Substitutions in a nanobody against a bacterial hexapeptide repeat

The target is the hexapeptide repeat of a bacterial succinyl-transferase.

Target sequence: MFHEAEPGCHKADHGIKYKVSHTGRNIHIGKNVFINSGCSFQDQGGIYIGDNTLIGHRVVLATLDHDLNPYDRHLLCAPIHIGNRVWIGAGAIITRGVTIGDGAVIAAGAVVTKDVEENTIVGGVPAKFIKKIENVEPIEKK

Starting nanobody, numbered sequentially along the chain: DVQLQASGGGSVQAGGSLRLSCVASQNIVSKYTMGWYRQVPGSQRERVALIYKDYISYAGSVEGRFTISRDNAKNSIYLQMNNLKPEDSAVYYCRATGDYEYWGQGTQVTVSS

In silico complex, binder last:
């Protein structure tokens, strides 16, 4: 379930915006996911977002690109898998076929072109390892 | 045309185990996102587990109890379900997605208290 956190962070009404190329039906979102406004999801290859994941403003998920041969440029298509409890910073770009492990953090503005291990922070252009997140235990709310 | 054949469902007592199998009619298991979904009557199908390349994802409710695996040579995926609970009772469906989406027929899992 998306939760309606603070004002201006609504995903169900105005806080969830994404552009769908052809189908719009290849976006698969888990429970308690929050997606901020202005995102662009190109879903032909499939977009999978796990439970309790937070996605910031203007994130781009691009499941398509092209073969590098300039005389060919045929379309390449592969899914993006975002795990559980991931935090994707505003303005990040995730490219075709990337998997992001559970608990990872994608720094704002990062361009992620390679898979990201669980419970790590990556950032930059292209995104690179920054650190491993320690003490990843569930927090019981009372 | 791709067909998915799921099997392995049945009845078990709480705390027990079951292993589901899904066989694809074509060589897609290594390339497609493969997975298991489940559905309780009156609810939508929910993700249980997905596998793509070396990436594996589980729904929070089954983490640590269920294990998805793949055998590319047999064009099959499996779901090992341990420490089963009554709330795991559902019809389980295998799914394959790539350029197209395919669903298997469901297999019933029933967990008694």
């Amino acid at each position: 379930m998306f939760h309606e956190a603070e004002p201006g962070c609504h995903k169900a009404d105005h806080g969830i915006k994404y552009k769908v190329s052809h189908t719009g039906r290849n976006i698969h979102i888990g429970k308690n996911v929050f997606i901020n406004s202005g995102c662009s999801f190109q879903d032909q290859g499939g977009i999978y977002i796990g439970d309790n994941t937070l996605i910031g403003h203007r994130v781009v998920l691009a499941t398509l690109d092209h073969d590098l041969n300039p005389y060919d440029r045929h379309l390449l298509c592969a899914p993006i898998h975002i795990g559980n409890r991931v935090w994707i910073g505003a303005g990040a770009i995730i490219t075709r076929g990337v998997t992001i492990g559970d608990g990872a953090v994608i720094a704002a503005g990062a361009v992620v072109t390679k898979d990201v291990e669980e419970n790590t922070i990556v950032g930059g252009v292209p995104a690179k390892f920054i650190k491993k997140i320690e003490n990843v235990e569930p927090i019981e709310k009372k | 045309d791709v067909q998915l054949q799921a099997s392995g469902g049945g009845s078990v007592q709480a705390g027990g185990s079951l292993r589901l199998s899904c066989v694809a009619s074509q060589n897609i298991v290594s390339k497609y996102t493969m997975g298991w979904y489940r559905q309780v009557p009156g609810s939508q199908r929910e993700r249980v587990a997905l596998i793509y390349k070396d990436y594996i994802s589980y729904a929070g409710s089954v983490e640590g109890r269920f294990t998805i695996s793949r055998d590319n040579a047999k064009n099959s995926i499996y779901l090992q379900m341990n420490n089963l609970k009554p709330e795991d009772s559902a019809v389980y469906y295998c799914r394959a997605t790539g350029d197209y989406e395919y669903w298997g027929q469901g297999t019933q899992v029933t967990v008694s208290s």

All structures and binding changes described here are computational predictions, not experimental observations.

1. What happens if the binder takes Y to G at position 52, in CDR2, and R to Y at position 95, in CDR3? Result: The design scores far below the starting baseline. Y52 lies against target P79, H81 and T99, while R95 only grazes target H28 and Y48. The variant cannot be placed reliably. Losing the ring at 52 is a plausible cause, but the two substitutions are not separated.

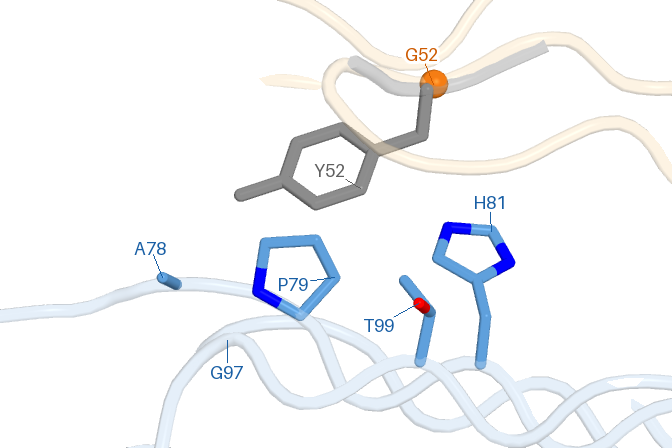
Y to G at position 52, overlaid on the baseline pose near target P79, H81 and T99, with the old side chain gray, the new residue orange and the target's residues blue. Only one of the repeated predictions is pictured each time, with dashes for its possible hydrogen bonds; the text follows the consensus of the predictions, so the two can differ.

2. Does the binder gain or lose from Y to F at position 55, in CDR2? Result: The substitution is predicted to be beneficial and joins the baseline. Y55 rests on target H81 and T99 and hydrogen-bonds to the backbone of G83. F55 gives up that bond but packs against all three, plus target I100, suggesting that the ring matters more here than the hydroxyl.

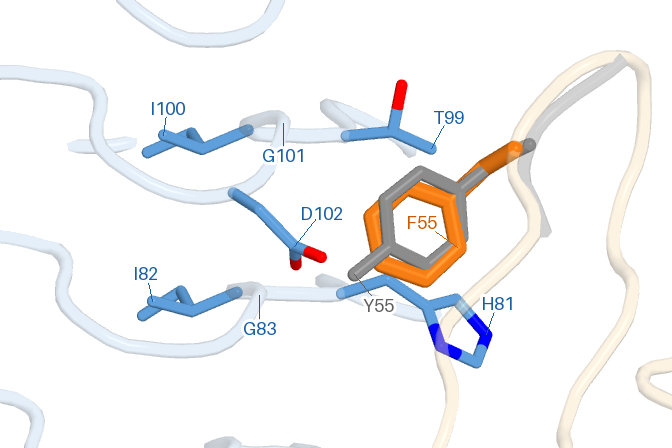
Y to F at position 55, beside target H81, G83, T99 and I100.

3. How about Y to T at position 52 with F to A at position 55? Result: The modelled interface deteriorates sharply, and the baseline stands. Both binder rings cover target H81 and T99, and without them no dependable pose emerges. The short replacements probably cannot span that surface.

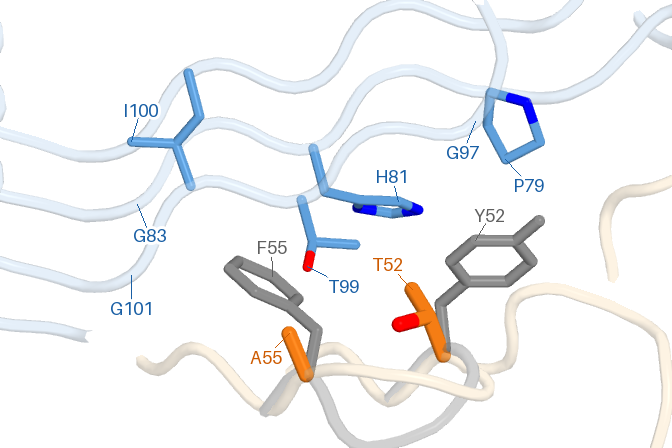
Y to T at position 52 and F to A at position 55, overlaid on the baseline pose near target P79, H81 and T99.

4. What follows from T to E at position 33, in CDR1, and Y to M at position 100, in CDR3? Result: The pair is expected to hurt greatly and is dropped. Binder T33 touches and hydrogen-bonds to target H81, whereas Y100 has no persistent partner. The variant's placement is uncertain. A longer, charged glutamate may fit poorly beside H81, though methionine could contribute.

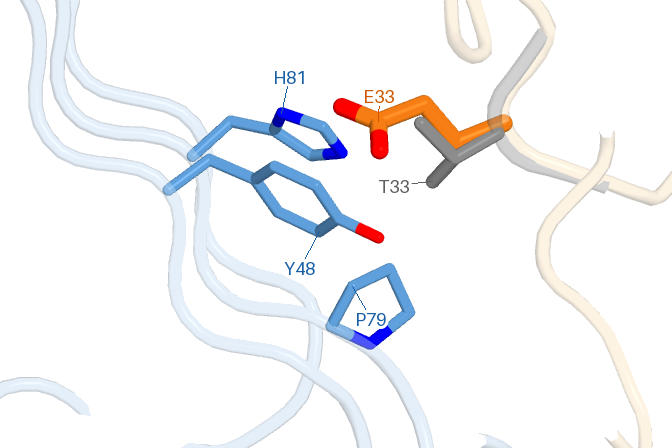
T to E at position 33, overlaid on the baseline pose near target Y48, P79 and H81.

5. What does S to A at position 57, in CDR2, do? Result: It is predicted to be strongly deleterious and is not kept. Binder S57 only brushes target G83, N84 and D102, yet removing its hydroxyl leaves no convincing pose. Such light contacts do not explain so large a loss.

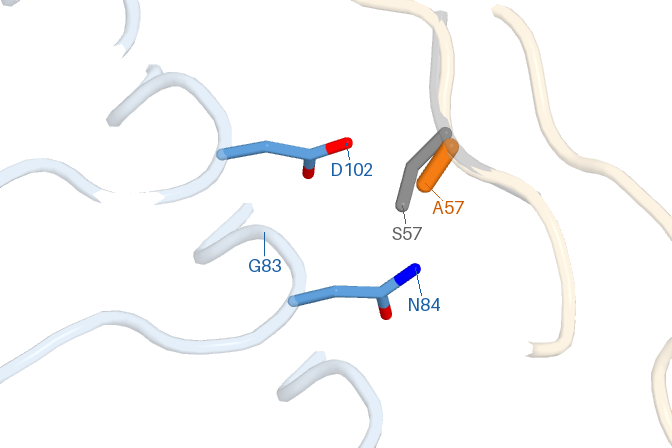
S to A at position 57, near target G83, N84 and D102.

6. How does A to N at position 59, in CDR2, fare? Result: It scores below the baseline, so alanine stays. Binder A59 lightly touches target D51 and N84, while N59 grazes only D51. The larger amide may take up room without finding a hydrogen-bond partner.

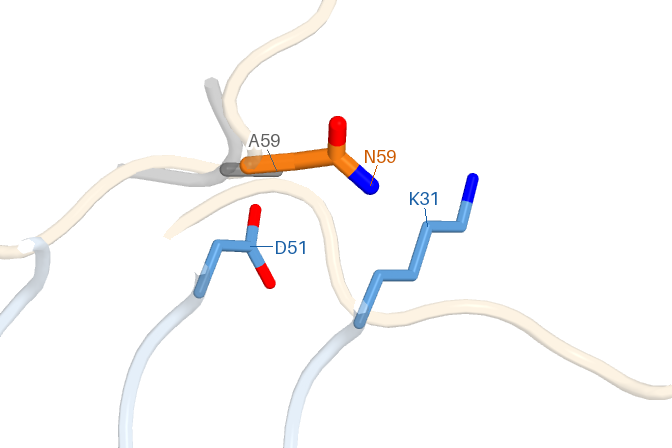
A to N at position 59, near target K31 and D51.

7. What is the effect of Y to H at position 100? Result: It is predicted to be neutral, and the baseline keeps tyrosine. Neither ring at this binder position contacts the target consistently, which probably explains the indifference.

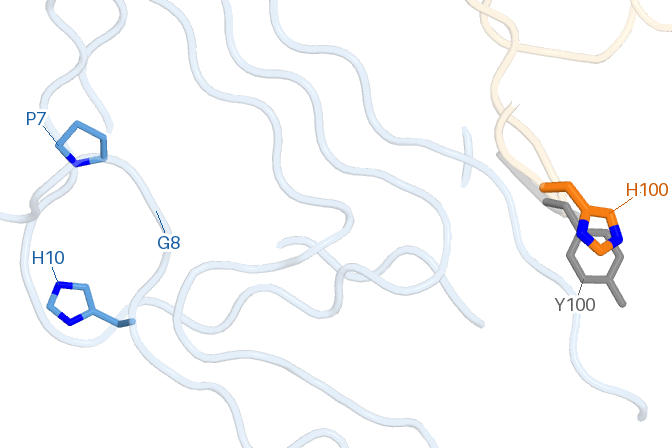
Y to H at position 100, with target P7, G8 and H10.

8. What if T to W at position 33 accompanies Y to Q at position 100? Result: The design scores far below the baseline and is set aside. No reliable pose is found. Since binder Y100 has no stable contact to lose, suspicion falls on tryptophan, which may be too bulky where T33 meets target H81.

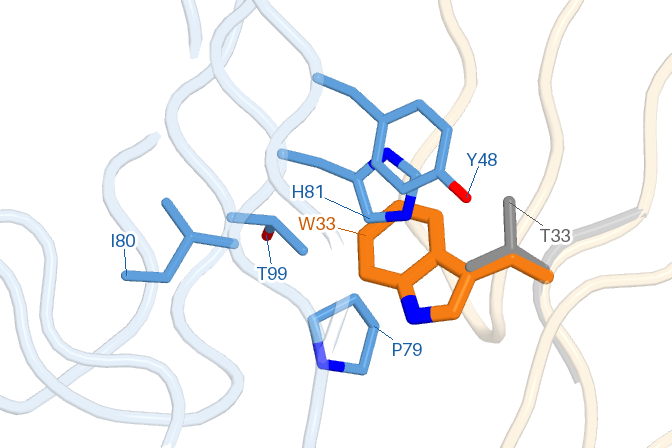
T to W at position 33, overlaid on the baseline pose near target Y48, P79 and H81.

9. Where do A to L at position 59 and R to F at position 95 lead? Result: Together they are expected to hurt, and neither is retained. In the current baseline, binder R95 hydrogen-bonds to target Y48, which F95 merely skims. L59 grazes target K31 and D51. Binder R47 also trades its salt bridge with target D51 for a hydrogen bond to the backbone of target I49. Leucine may disturb this charged patch, though its effect is not isolated.

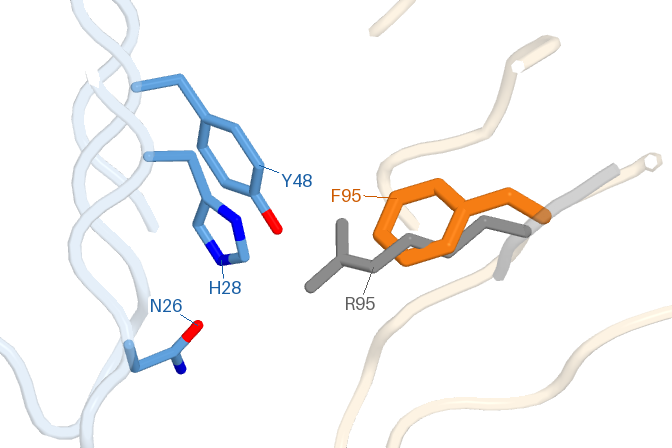
R to F at position 95, near target N26, H28 and Y48.

10. What about V to S at position 29, in CDR1, with R to S at position 95? Result: The design scores above the baseline and replaces it. Binder position 29 has no lasting target contact before or after, and S95 loses arginine's hydrogen bond to target Y48 without gaining another. The contacts do not explain the gain, and neither serine alone can be credited.

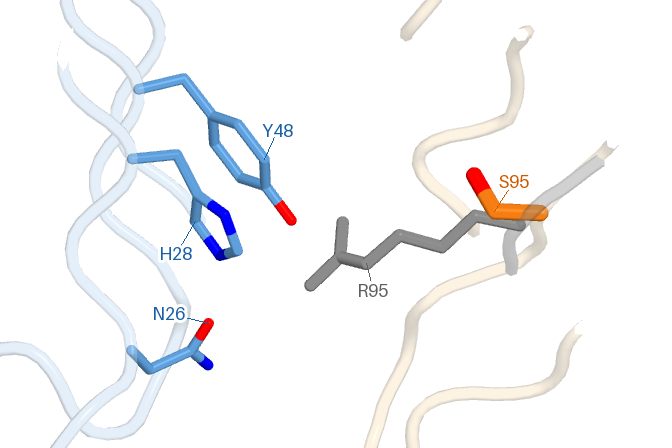
R to S at position 95, near target N26, H28 and Y48.

11. How does the binder respond to T to D at position 33 and K to H at position 53, in CDR2? Result: The combination is predicted to be highly deleterious and is discarded. D33 preserves threonine's packing against target Y48 and H81 and its hydrogen bond to H81. H53, however, loses lysine's salt bridge to target D115 and its bond to the backbone of target G97. The shorter, mostly neutral histidine may be responsible, as may the new charge at 33.

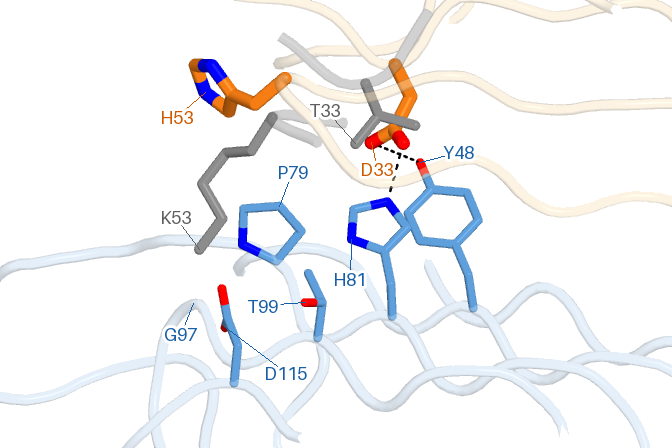
T to D at position 33 and K to H at position 53, with target Y48, H81, G97 and D115.

12. What comes of Y to L at position 52 alone? Result: The modelled interface deteriorates severely, so Y52 remains. With leucine, the binder has no trustworthy pose. Hydrophobicity alone seems insufficient, and a broad, flat ring probably fits better across target P79, H81 and T99.

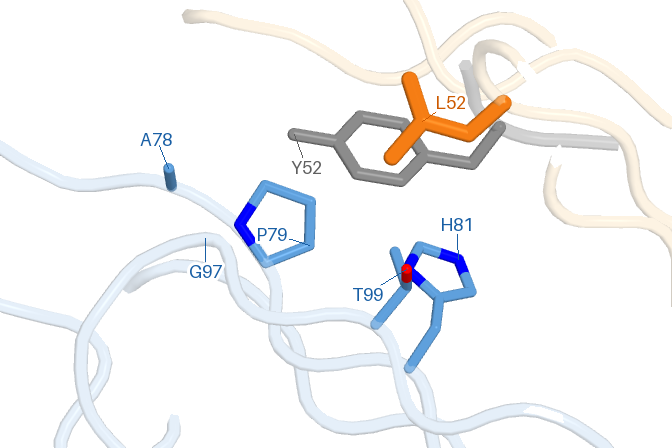
Y to L at position 52, overlaid on the baseline pose near target P79, H81 and T99.

13. And Y to I at position 52 with Y to H at position 58, also in CDR2? Result: This design scores far below the baseline, which is unchanged. I52 keeps contact with target H81 but loses P79 and T99. H58 still hydrogen-bonds to target N84 through its own backbone. The reduced packing at 52 is a likely cost, although histidine may add to it.

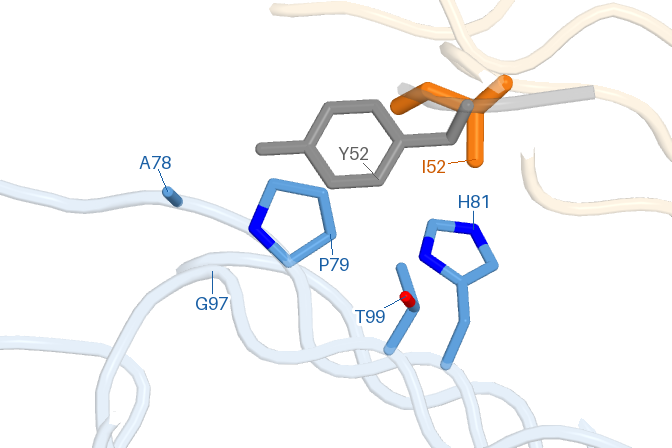
Y to I at position 52, beside target P79, H81 and T99.

14. What happens with F to Y at position 55 and T to N at position 97, in CDR3? Result: The modelled interface improves, and both enter the baseline. Where binder T97 only brushes target Y48, N97 hydrogen-bonds to target N26 and Y48. Y55 still packs against target H81 and T99 and bonds to the backbones of G83 and I100. Meanwhile, binder K53 loses its links to target G97 and D115. Since phenylalanine outscores tyrosine in design 2, the longer reach of asparagine's amide may drive the gain, but it is not tested alone.

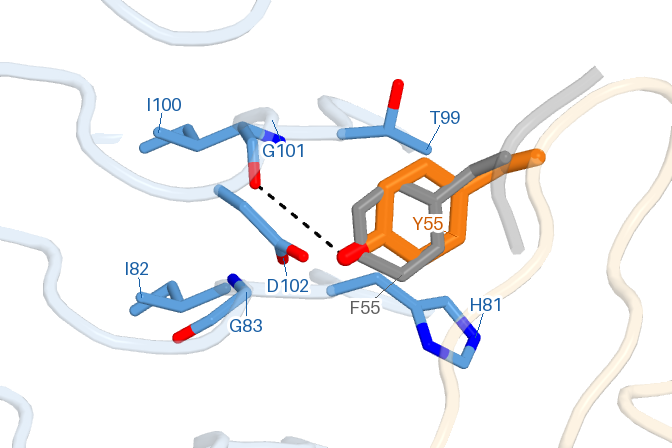
F to Y at position 55, beside target H81, G83, T99 and I100.

15. How does Y to I at position 52 fare by itself on this baseline? Result: It is expected to hurt, and tyrosine is kept. Binder I52 reaches target P79 and H81 but not T99, again suggesting that a branched aliphatic side chain covers this patch less fully than the ring.

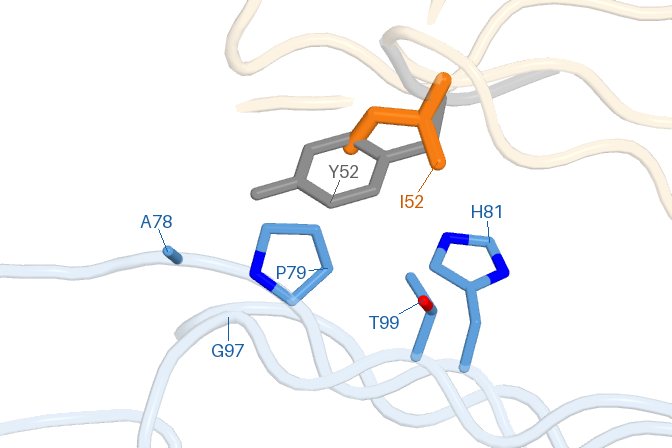
Y to I at position 52, with target A78, P79, H81, G97 and T99.

16. What do N to T at position 97 and D to Y at position 99, both in CDR3, bring? Result: The pair is predicted to be deleterious and is not adopted. T97 loses the hydrogen bonds to target N26 and Y48. Unlike the unengaged D99, Y99 lies against target Q44 and C77 and forms a backbone-to-backbone hydrogen bond with Q44. The binder shifts: Y52 meets target G97 and K53 regains target G97 and D115, but framework E46 loses its salt bridge to target K31, and framework R47 loses target D51 and N84. The new contacts apparently do not repay those losses.

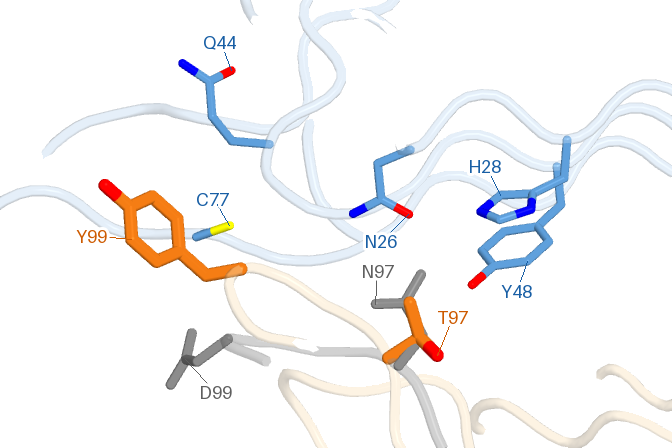
N to T at position 97 and D to Y at position 99, with target N26, Q44, Y48 and C77.

The best design overall is design 14, which scores far above the start and has a confidently predicted interface. It carries V to S at position 29, R to S at position 95 and T to N at position 97, with position 55 back to tyrosine.

Its sequence: DVQLQASGGGSVQAGGSLRLSCVASQNISSKYTMGWYRQVPGSQRERVALIYKDYISYAGSVEGRFTISRDNAKNSIYLQMNNLKPEDSAVYYCSANGDYEYWGQGTQVTVSS

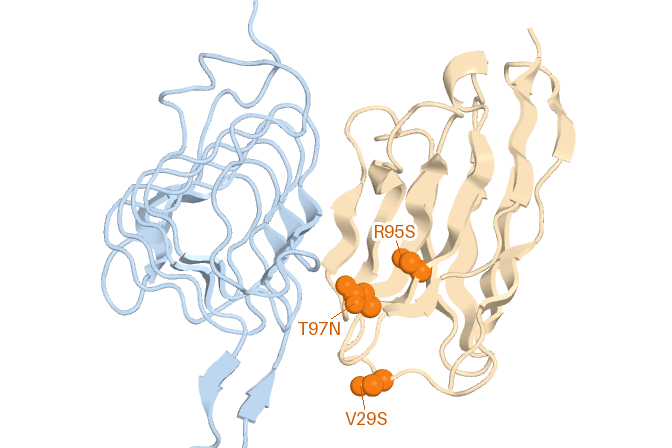
The whole final complex, with the target pale blue, the binder pale orange and side chains that differ from the start as orange spheres.

What, then, does this target want? The predictions favor aromatic rings over target H81 and T99: tyrosine at binder position 52, and tyrosine or phenylalanine at 55. They favor a small, neutral threonine at 33 beside target H81 and, on evidence from paired substitutions, asparagine at 97 to reach target N26 and Y48. Position 95 need not be arginine. The best model also keeps salt bridges from binder E46, R47 and E63 to target K31, D51 and R85 respectively, packs binder L50 against target Y48, and uses the binder backbone at 58 and 60 to bond to target N84 and D51.

The predictions disfavor small or aliphatic residues at 52, alanine in place of S57, and the larger side chains tried at 59. Designs with acidic or bulky residues at 33, or that break the bridge from binder R47 to target D51, also score lower, though each carries more than one substitution.